# Design review: nanobody variants against ribosomal protein bL21

The target is large ribosomal subunit protein bL21.

Target sequence: MFAVIKTGGKQYRVKENDVIFIELLEGKSGEPVFFNEVLMAGKGDDVETGKPDLKKVVEGTIVSQEKGPKLVIQKFRRRKNSKTRTGHRQLITKVRITAIKDA

Starting nanobody, numbered sequentially rather than by an antibody scheme: EVQLVESGGGLVQPGRSLTLSCAASGFTVSDYVVGWYRQAPGKQRELVAAIARSYIKYIDSVRGRFTISRDNAKNSIYLQMNSLRPEDTALYYCARVRSGSSDDNVRWYWGQGTQVTVSS

This is the structural model for those sequences.
């Protein structure tokens, strides 16, 4: 069984025991996290989509909080005062998917 | 604006019960993952219970003793705490558990907390 969740403005296709890297969610290693924006779920060829979302919840566990790699520097070398993107490291959260539940 | 207001804390003896209440405004509680967190002195905040639609999660140490519930008409959530133990002593926070949407921050919304003290 898989699900498509939306978090941090992005979509992730997940199944049980997957590890994903998502936009920062505040929390400590071992804390449960919940994703209640589930856009799609399926098993084999049977696919269900929601409007605006499915009545499901995806549970995960925070593995770690990490700094992501620096974003590409070369994109912004000629912008007037856009130096903020040159030095950015996005904070990211490593999450292990533990369950896909009907809600 | 999103607000969460907790009430119902107090000082109780071990084995007694309390009911915590959380009145929410600025959002519909049934549309979000909401729950209770607690922070004991010198410890990190931890989840106690969460509710999302009809899915309910408890941490192991409170399973069977605490019950989370939601009243959609009052836009409120509750935590019934039975068989209280000294280790349940903490500041209890109602929370809207953050989930990504349109902003680049994943936002928690917290209340001020309500103190629960369990001692003889």
């Amino acid at each position: 069984m898989f699900a498509v969740i939306k978090t941090g403005g992005k979509q992730y296709r997940v199944k049980e025991n997957d590890v994903i890297f998502i936009e920062l969610l505040e929390g400590k290693s071992g804390e449960p996290v919940f994703f209640n924006e589930v856009l799609m779920a399926g098993k084999g060829d049977d696919v269900e989509t929601g409007k605006p979302d499915l009545k499901k919840v995806v549970e995960g566990t925070i593995v770690s909080q990490e700094k992501g790699p620096k974003l590409v520097i070369q994109k912004f070398r000629r912008r007037k005062n856009s130096k903020t993107r040159t030095g950015h490291r996005q904070l990211i959260t490593k999450v292990r998917i533990t369950a896909i539940k009907d809600a | 604006e999103v607000q969460l207001v907790e009430s119902g804390g107090g000082l109780v003896q071990p084995g007694r019960s309390l009911t915590l209440s959380c009145a929410a405004s600025g959002f519909t509680v049934s549309d979000y993952v909401v729950g209770w967190y607690r922070q004991a002195p010198g410890k990190q905040r931890e989840l106690v219970a969460a509710i999302a639609r009809s899915y309910i999660k408890y941490i192991d140490s409170v399973r069977g003793r605490f019950t989370i519930s939601r009243d959609n008409a009052k836009n409120s959530i509750y935590l019934q705490m039975n068989s209280l133990r000294p280790e349940d002593t903490a500041l209890y926070y109602c929370a809207r558990v953050r989930s990504g949407s349109s902003d680049d921050n994943v936002r928690w919304y917290w209340g001020q907390g309500t103190q629960v003290t369990v001692s003889s």

All structures and outcomes here are computed predictions, and none has been checked by experiment.

## 1. V33Y, Y55K and S101H

In the starting binder, CDR1 residue V33 rests on target F34. Y55 in CDR2 lies against target F34, V57 and K101 and hydrogen-bonds to E59, while S101 in CDR3 grazes target E37. After V33Y, Y55K and S101H, the binder is predicted to hold the target more loosely than the starting design does.

The mutant has no reliable modelled pose, so contacts cannot explain the loss or assign it to one mutation. The starting design remains the incumbent.

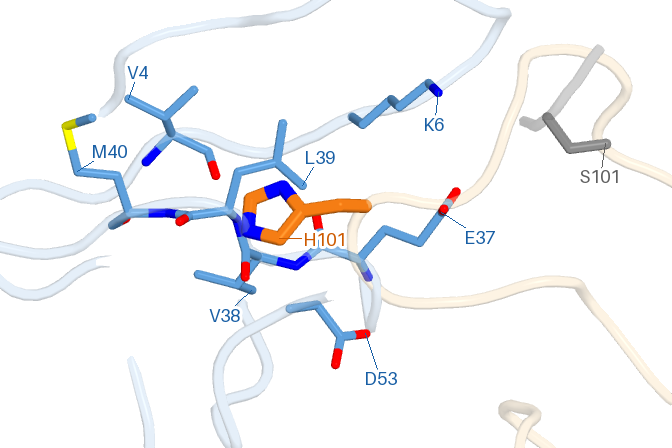
S101H is overlaid on the earlier pose near target K6, E37 and L39, with the old side chain gray, the new one orange and target residues blue. Each close-up shows one of several predicted models, with close polar atoms joined by dashes; some don't hold up in repeat predictions, and the text doesn't count them.

## 2. A52Y

The binder's A52, in CDR2, touches target V57. Evaluated for its effect on predicted binding, A52Y is called strongly favorable.

The tyrosine lies against target N36 and A103 instead. Its ring probably spans a gap to these loop residues that a methyl group cannot fill. This mutant becomes the incumbent.

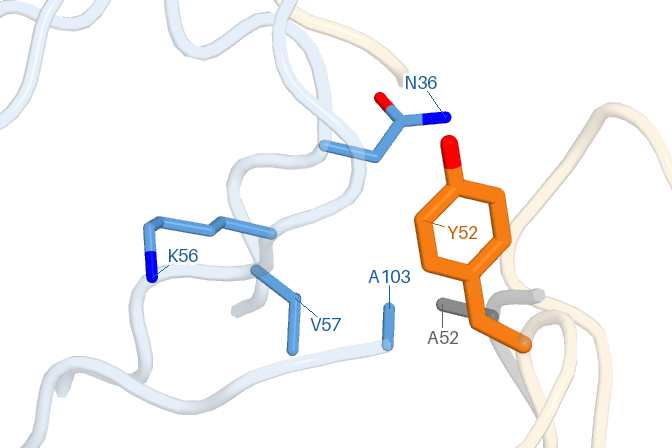
A52Y is shown with target N36, K56, V57 and A103.

## 3. R53N, Y55Q and G100V

In CDR2, R53 leans on target K55 and A103, and Y55 contacts target F34, V57, E59, K101 and A103. G100 in CDR3 shares a backbone hydrogen bond with target G8. The flag on R53N, Y55Q and G100V is a large predicted affinity loss.

No dependable pose emerges. Removing the aromatic ring or restricting the glycine backbone could each be costly, but the effects cannot be separated. The incumbent stays.

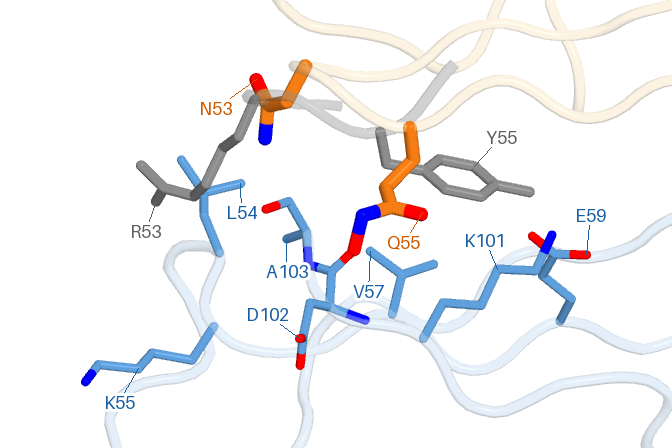
Y55Q and R53N are shown with target K55, V57, E59, K101 and A103.

## 4. R98T, S99T and V106A

All three mutations fall in CDR3. R98 sits against target L25, while S99 only brushes target N36 and V106 skims target L25 and E26. With the incumbent as the baseline, the combination raises predicted affinity.

T98 now meets target N36. T99 settles against target L25 and F35 and forms hydrogen bonds with T7 and the F34 backbone. Elsewhere, binder R45 gains a salt bridge to target E31. A closer fit of CDR3 along the target strand may explain the gain, though no mutation is isolated. All three carry forward.

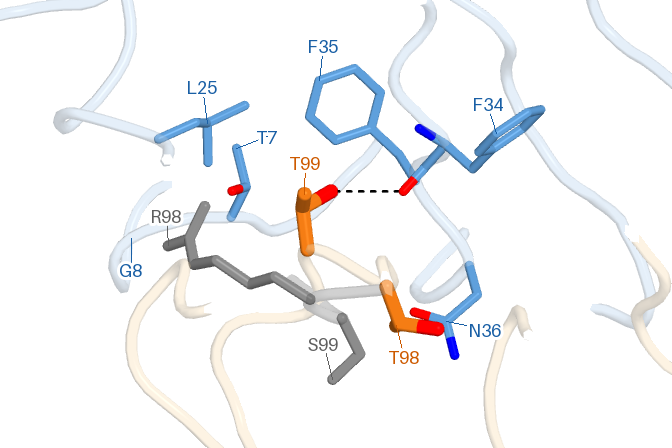
S99T and R98T are shown with target T7, L25, F34, F35 and N36.

## 5. Y52R, Y55N and G100E

The CDR2 tyrosines Y52 and Y55 together cover target F34, N36, V57, E59, K101 and A103. G100 in CDR3 makes only glancing contact with target K6, N36 and E37. Calculations indicate that Y52R, Y55N and G100E strongly disfavor complex formation.

The mutant cannot be placed with confidence, so any explanation is tentative. It gives up two aromatic surfaces and may bring a negative charge near target E37. None of the mutations is kept.

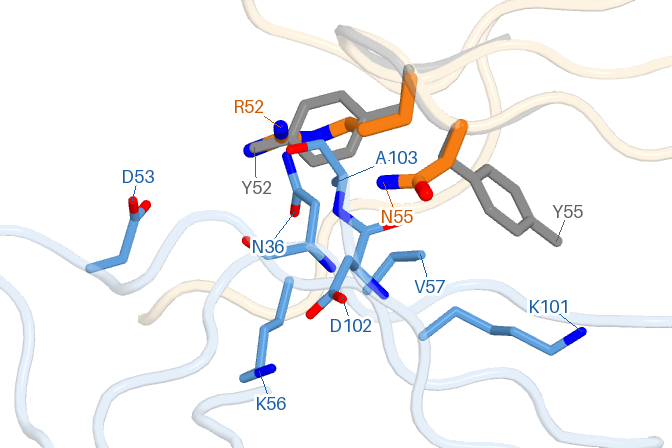
Y55N and Y52R are overlaid on the earlier pose beside target N36, V57, K101 and A103.

## 6. A50V, Y55K and V97M

A50 and Y55 in CDR2 and V97 in CDR3 all touch target F34, and Y55 also hydrogen-bonds to target E59. With A50V, Y55K and V97M, engagement with the target is expected to fade sharply.

The pose shifts. V50 still meets target F34, but M97 finds no lasting partner. The new lysine keeps target F34 and V57 and bonds to the D102 backbone, while losing E59, K101 and A103. Loss of the tyrosine and crowding around target F34 are both plausible causes. The incumbent is unchanged.

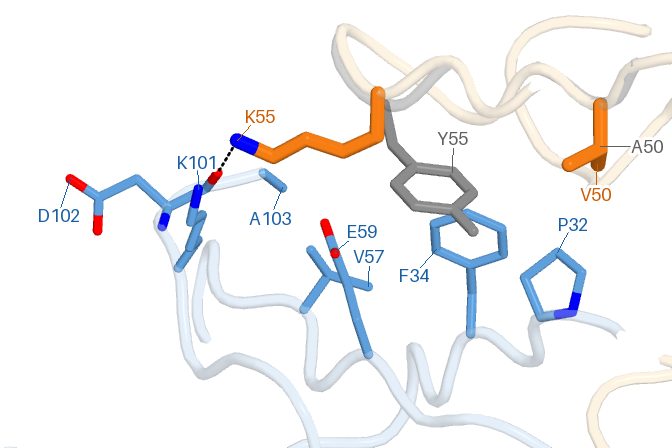
Y55K and A50V are shown near target F34, V57, E59 and D102, with the old binder overlaid on the new pose.

## 7. S54L

S54 in CDR2 is only just in contact with target A103. After S54L, the binder is predicted to hold the target about as tightly as the incumbent does.

Leucine makes fuller contact with target A103, and binder Q44 gains a hydrogen bond to the backbone of target S29. Extra packing on the last residue of the target chain may bury too little surface to matter. Serine is retained.

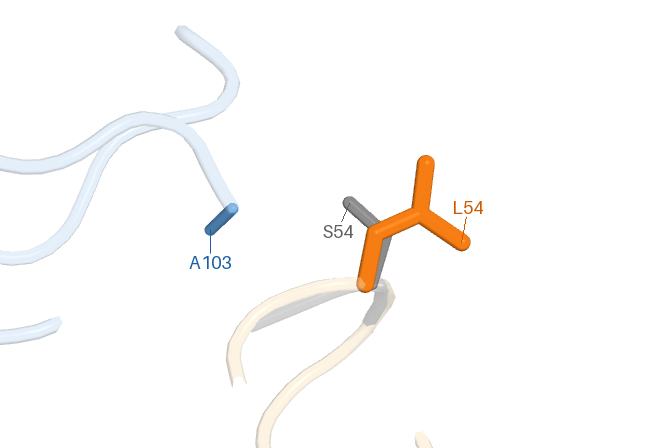
S54L is shown beside target A103.

## 8. T99S

T99 in CDR3 nestles against target L25 and F35 and hydrogen-bonds with T7 and F34. When the reversion T99S is assessed for predicted binding, the call is neutral.

Serine preserves the packing and one bond to the target F34 backbone, though two bonds from the binder's backbone disappear. The threonine methyl seems dispensable, which suggests that S99T alone does not account for mutant 4. The incumbent keeps T99.

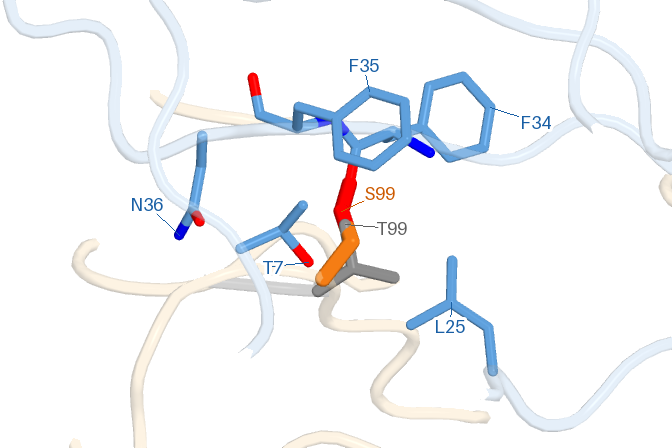
T99S is shown with target T7, L25, F34, F35 and N36.

## 9. A106G

A106 in CDR3 lightly brushes target L24, L25 and E26. A106G is flagged for a predicted gain in affinity.

The glycine has no persistent target contact in this model, so its own contacts do not explain the result. Binder V33 and T99 gain contacts with target N36, while others lapse, including the salt bridge from binder R45 to target E31. Glycine's backbone freedom may let CDR3 settle more comfortably. This mutant becomes the incumbent.

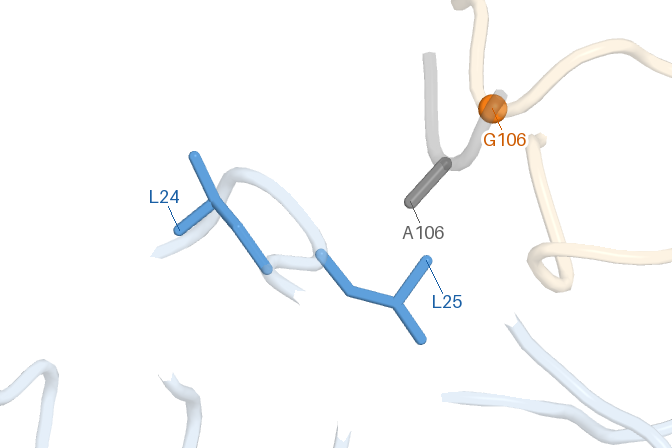
A106G is shown near target L24 and L25.

## 10. Y52L, R53F and S54I

These consecutive CDR2 residues all contact target A103, S54 through a hydrogen bond to its backbone. Y52 also touches target N36, and R53 forms a salt bridge with target D53. Relative to the incumbent, Y52L, R53F and S54I greatly lower computed affinity.

All three replacements still reach target A103, but the salt bridge, the hydrogen bond and the contact from position 52 to target N36 are gone. Hydrophobic bulk alone appears a poor substitute on this partly charged surface. The mutations are not kept.

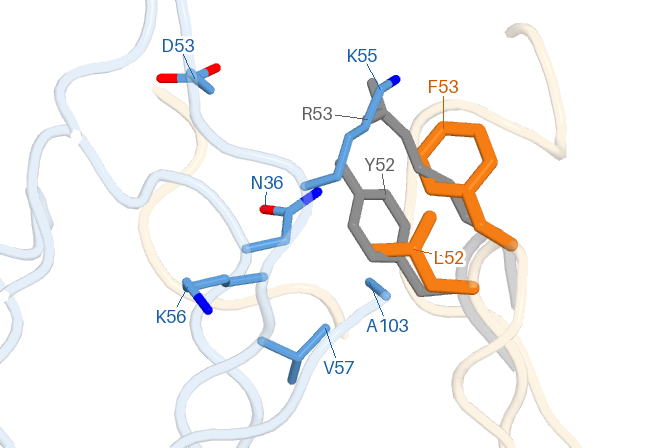
Y52L and R53F are shown with target N36, D53, K55, V57 and A103.

## 11. S54T

The incumbent's S54, in CDR2, hydrogen-bonds to the backbone of target A103. By calculation, S54T is neutral toward complex formation.

Threonine loses that bond and only skims target D102 and A103. Taken with S54L, this suggests that neither bonding nor packing at this position contributes much. Serine stays.

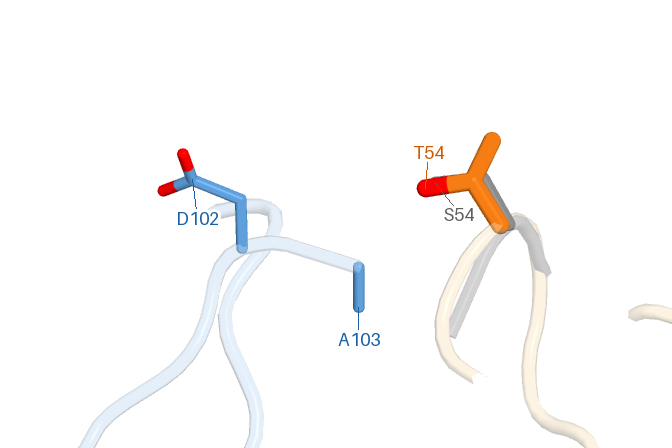
S54T is shown beside target D102 and A103.

## 12. W108H

W108, late in CDR3, makes only marginal contact with target E26 in the incumbent. The W108H mutant's engagement with the target is predicted to intensify.

Histidine lies against target E26 and forms hydrogen bonds with it that involve each residue's backbone. Binder V97 and T98 pick up target F34 and L25 respectively, although binder S102 loses its bonds to target E37. The smaller polar ring probably allows a closer approach to the acidic loop residue. W108H joins the incumbent.

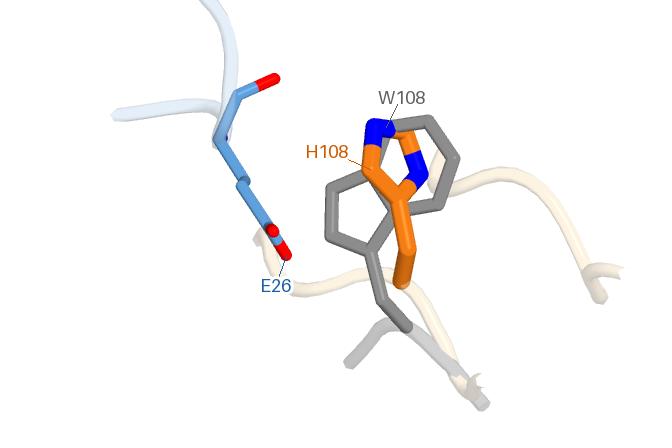
W108H is shown beside target E26.

## 13. T99V

T99 in CDR3 now contacts target F34, F35 and N36, bonding to N36 through its hydroxyl and to target T7 through its backbone. After T99V, the modelled grip on the target is about as tight as the incumbent's.

Valine, similar in shape, keeps the packing and the backbone bond. The hydroxyl bond is lost, as is binder V33's contact with target N36. As with T99S, compact size seems to matter more than polarity. T99 remains.

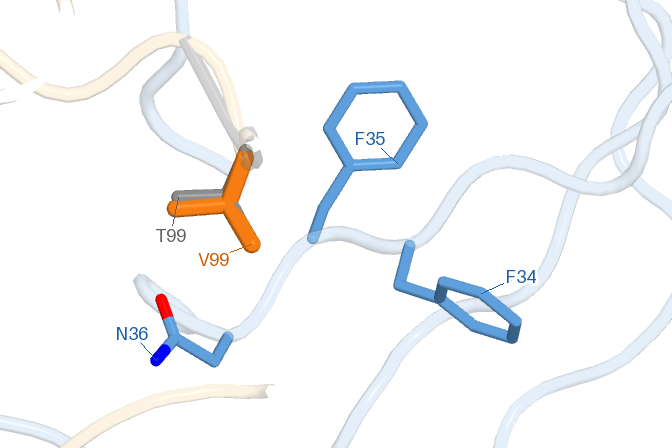
T99V is shown with target F34, F35 and N36.

## 14. Y52H, R53V and R107K

In CDR2, Y52 rests on target N36 and A103, and R53 on target K55 and A103. R107 in CDR3 grazes target E26. Evaluated together for predicted binding, Y52H, R53V and R107K receive a neutral call.

H52 touches target N36 and V57, V53 retains target A103, and K107 stays peripheral. Another aromatic ring may suffice at position 52, and neither arginine looks essential, though offsetting effects are possible. The incumbent stands.

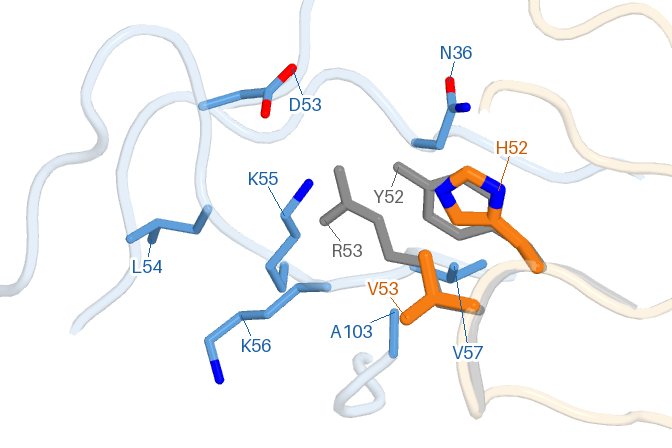
Y52H and R53V are shown with target N36, K55, V57 and A103.

## 15. V33N

V33 in CDR1 sits against target F34 and N36. The flag on V33N is a predicted loss of affinity.

Asparagine keeps target F34 but not N36, and binder T99 loses its hydrogen bond to that same N36. Both contacts also vanish in mutant 13 without penalty, so the likelier cost is holding a polar amide against the phenylalanine ring. Valine is retained.

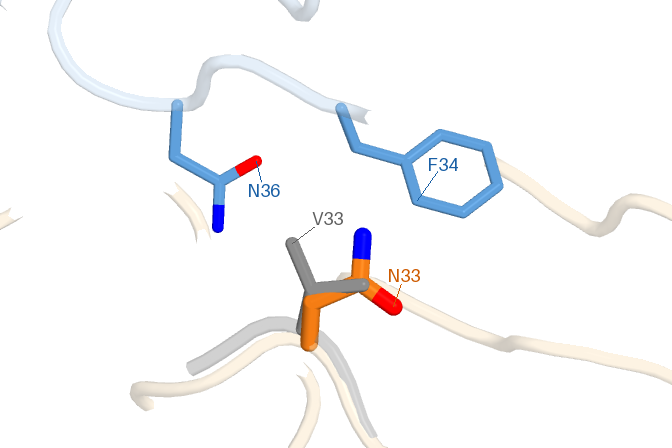
V33N is shown with target F34 and N36.

## 16. Y55S, G100N and R107L

Y55 in CDR2 covers target F34, V57, K101 and A103 and hydrogen-bonds to E59. In CDR3, G100 pairs backbones with target G8, and R107 brushes target E26. Against the incumbent baseline, Y55S, G100N and R107L lower predicted affinity by a wide margin.

S55 reaches only target A103. N100 bonds to target G8 and E37, and L107 rests on target E26. These additions apparently cannot make up for the missing ring, although Y55S is not isolated here. The incumbent is kept.

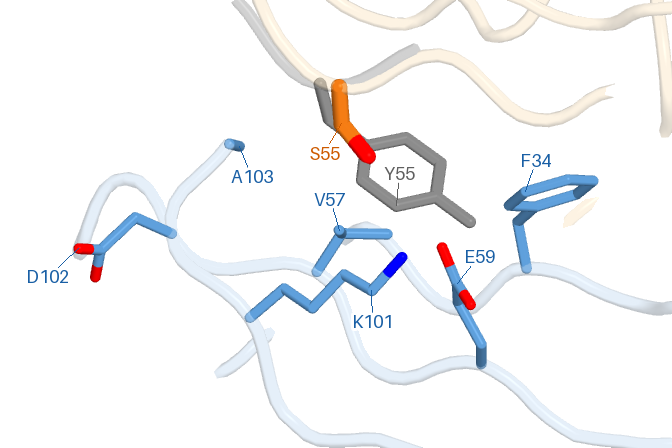
Y55S is shown with target F34, V57, E59, K101 and A103.

## The final design and what the target favors

The best design is mutant 12, which is predicted to bind far better than the start. It carries A52Y, R98T, S99T, V106G (by way of alanine) and W108H.

Final sequence: EVQLVESGGGLVQPGRSLTLSCAASGFTVSDYVVGWYRQAPGKQRELVAAIYRSYIKYIDSVRGRFTISRDNAKNSIYLQMNSLRPEDTALYYCARVTTGSSDDNGRHYWGQGTQVTVSS

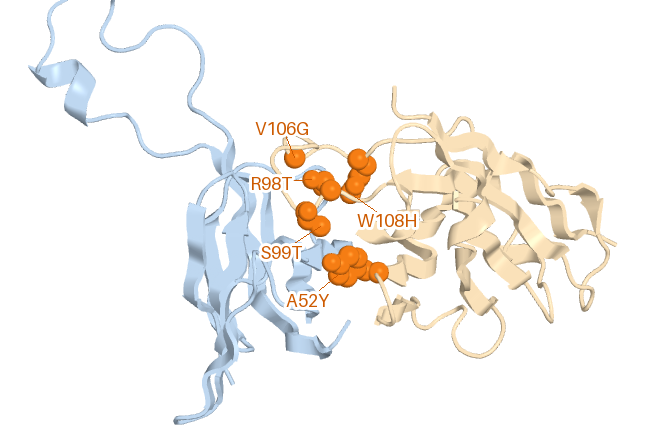
The final complex is shown with the target pale blue, the binder pale orange and the side chains that differ from the start as orange spheres.

The predictions favor a largely nonpolar cradle around target F34, built from binder V33, L47, A50, Y55 and V97, with binder K57 pairing with target E59 alongside. In CDR2 they favor an aromatic residue at 52 that reaches target N36, and a tyrosine at 55 that combines broad packing with a hydrogen bond to target E59. Every mutant that replaces Y55 fares worse, though each also carries other mutations.

In CDR3, the models favor compact residues at 98 and 99, glycine at 106 and histidine at 108, in a loop that makes backbone hydrogen bonds with target T7, G8 and E26. Binder G100 is best left in place, although it is only ever changed together with Y55. Position 54 tolerates serine, threonine or leucine, and position 99 accepts serine, threonine or valine.

The predictions argue against a polar amide at binder position 33, giving up the ring at 55, and making 52 through 54 uniformly hydrophobic.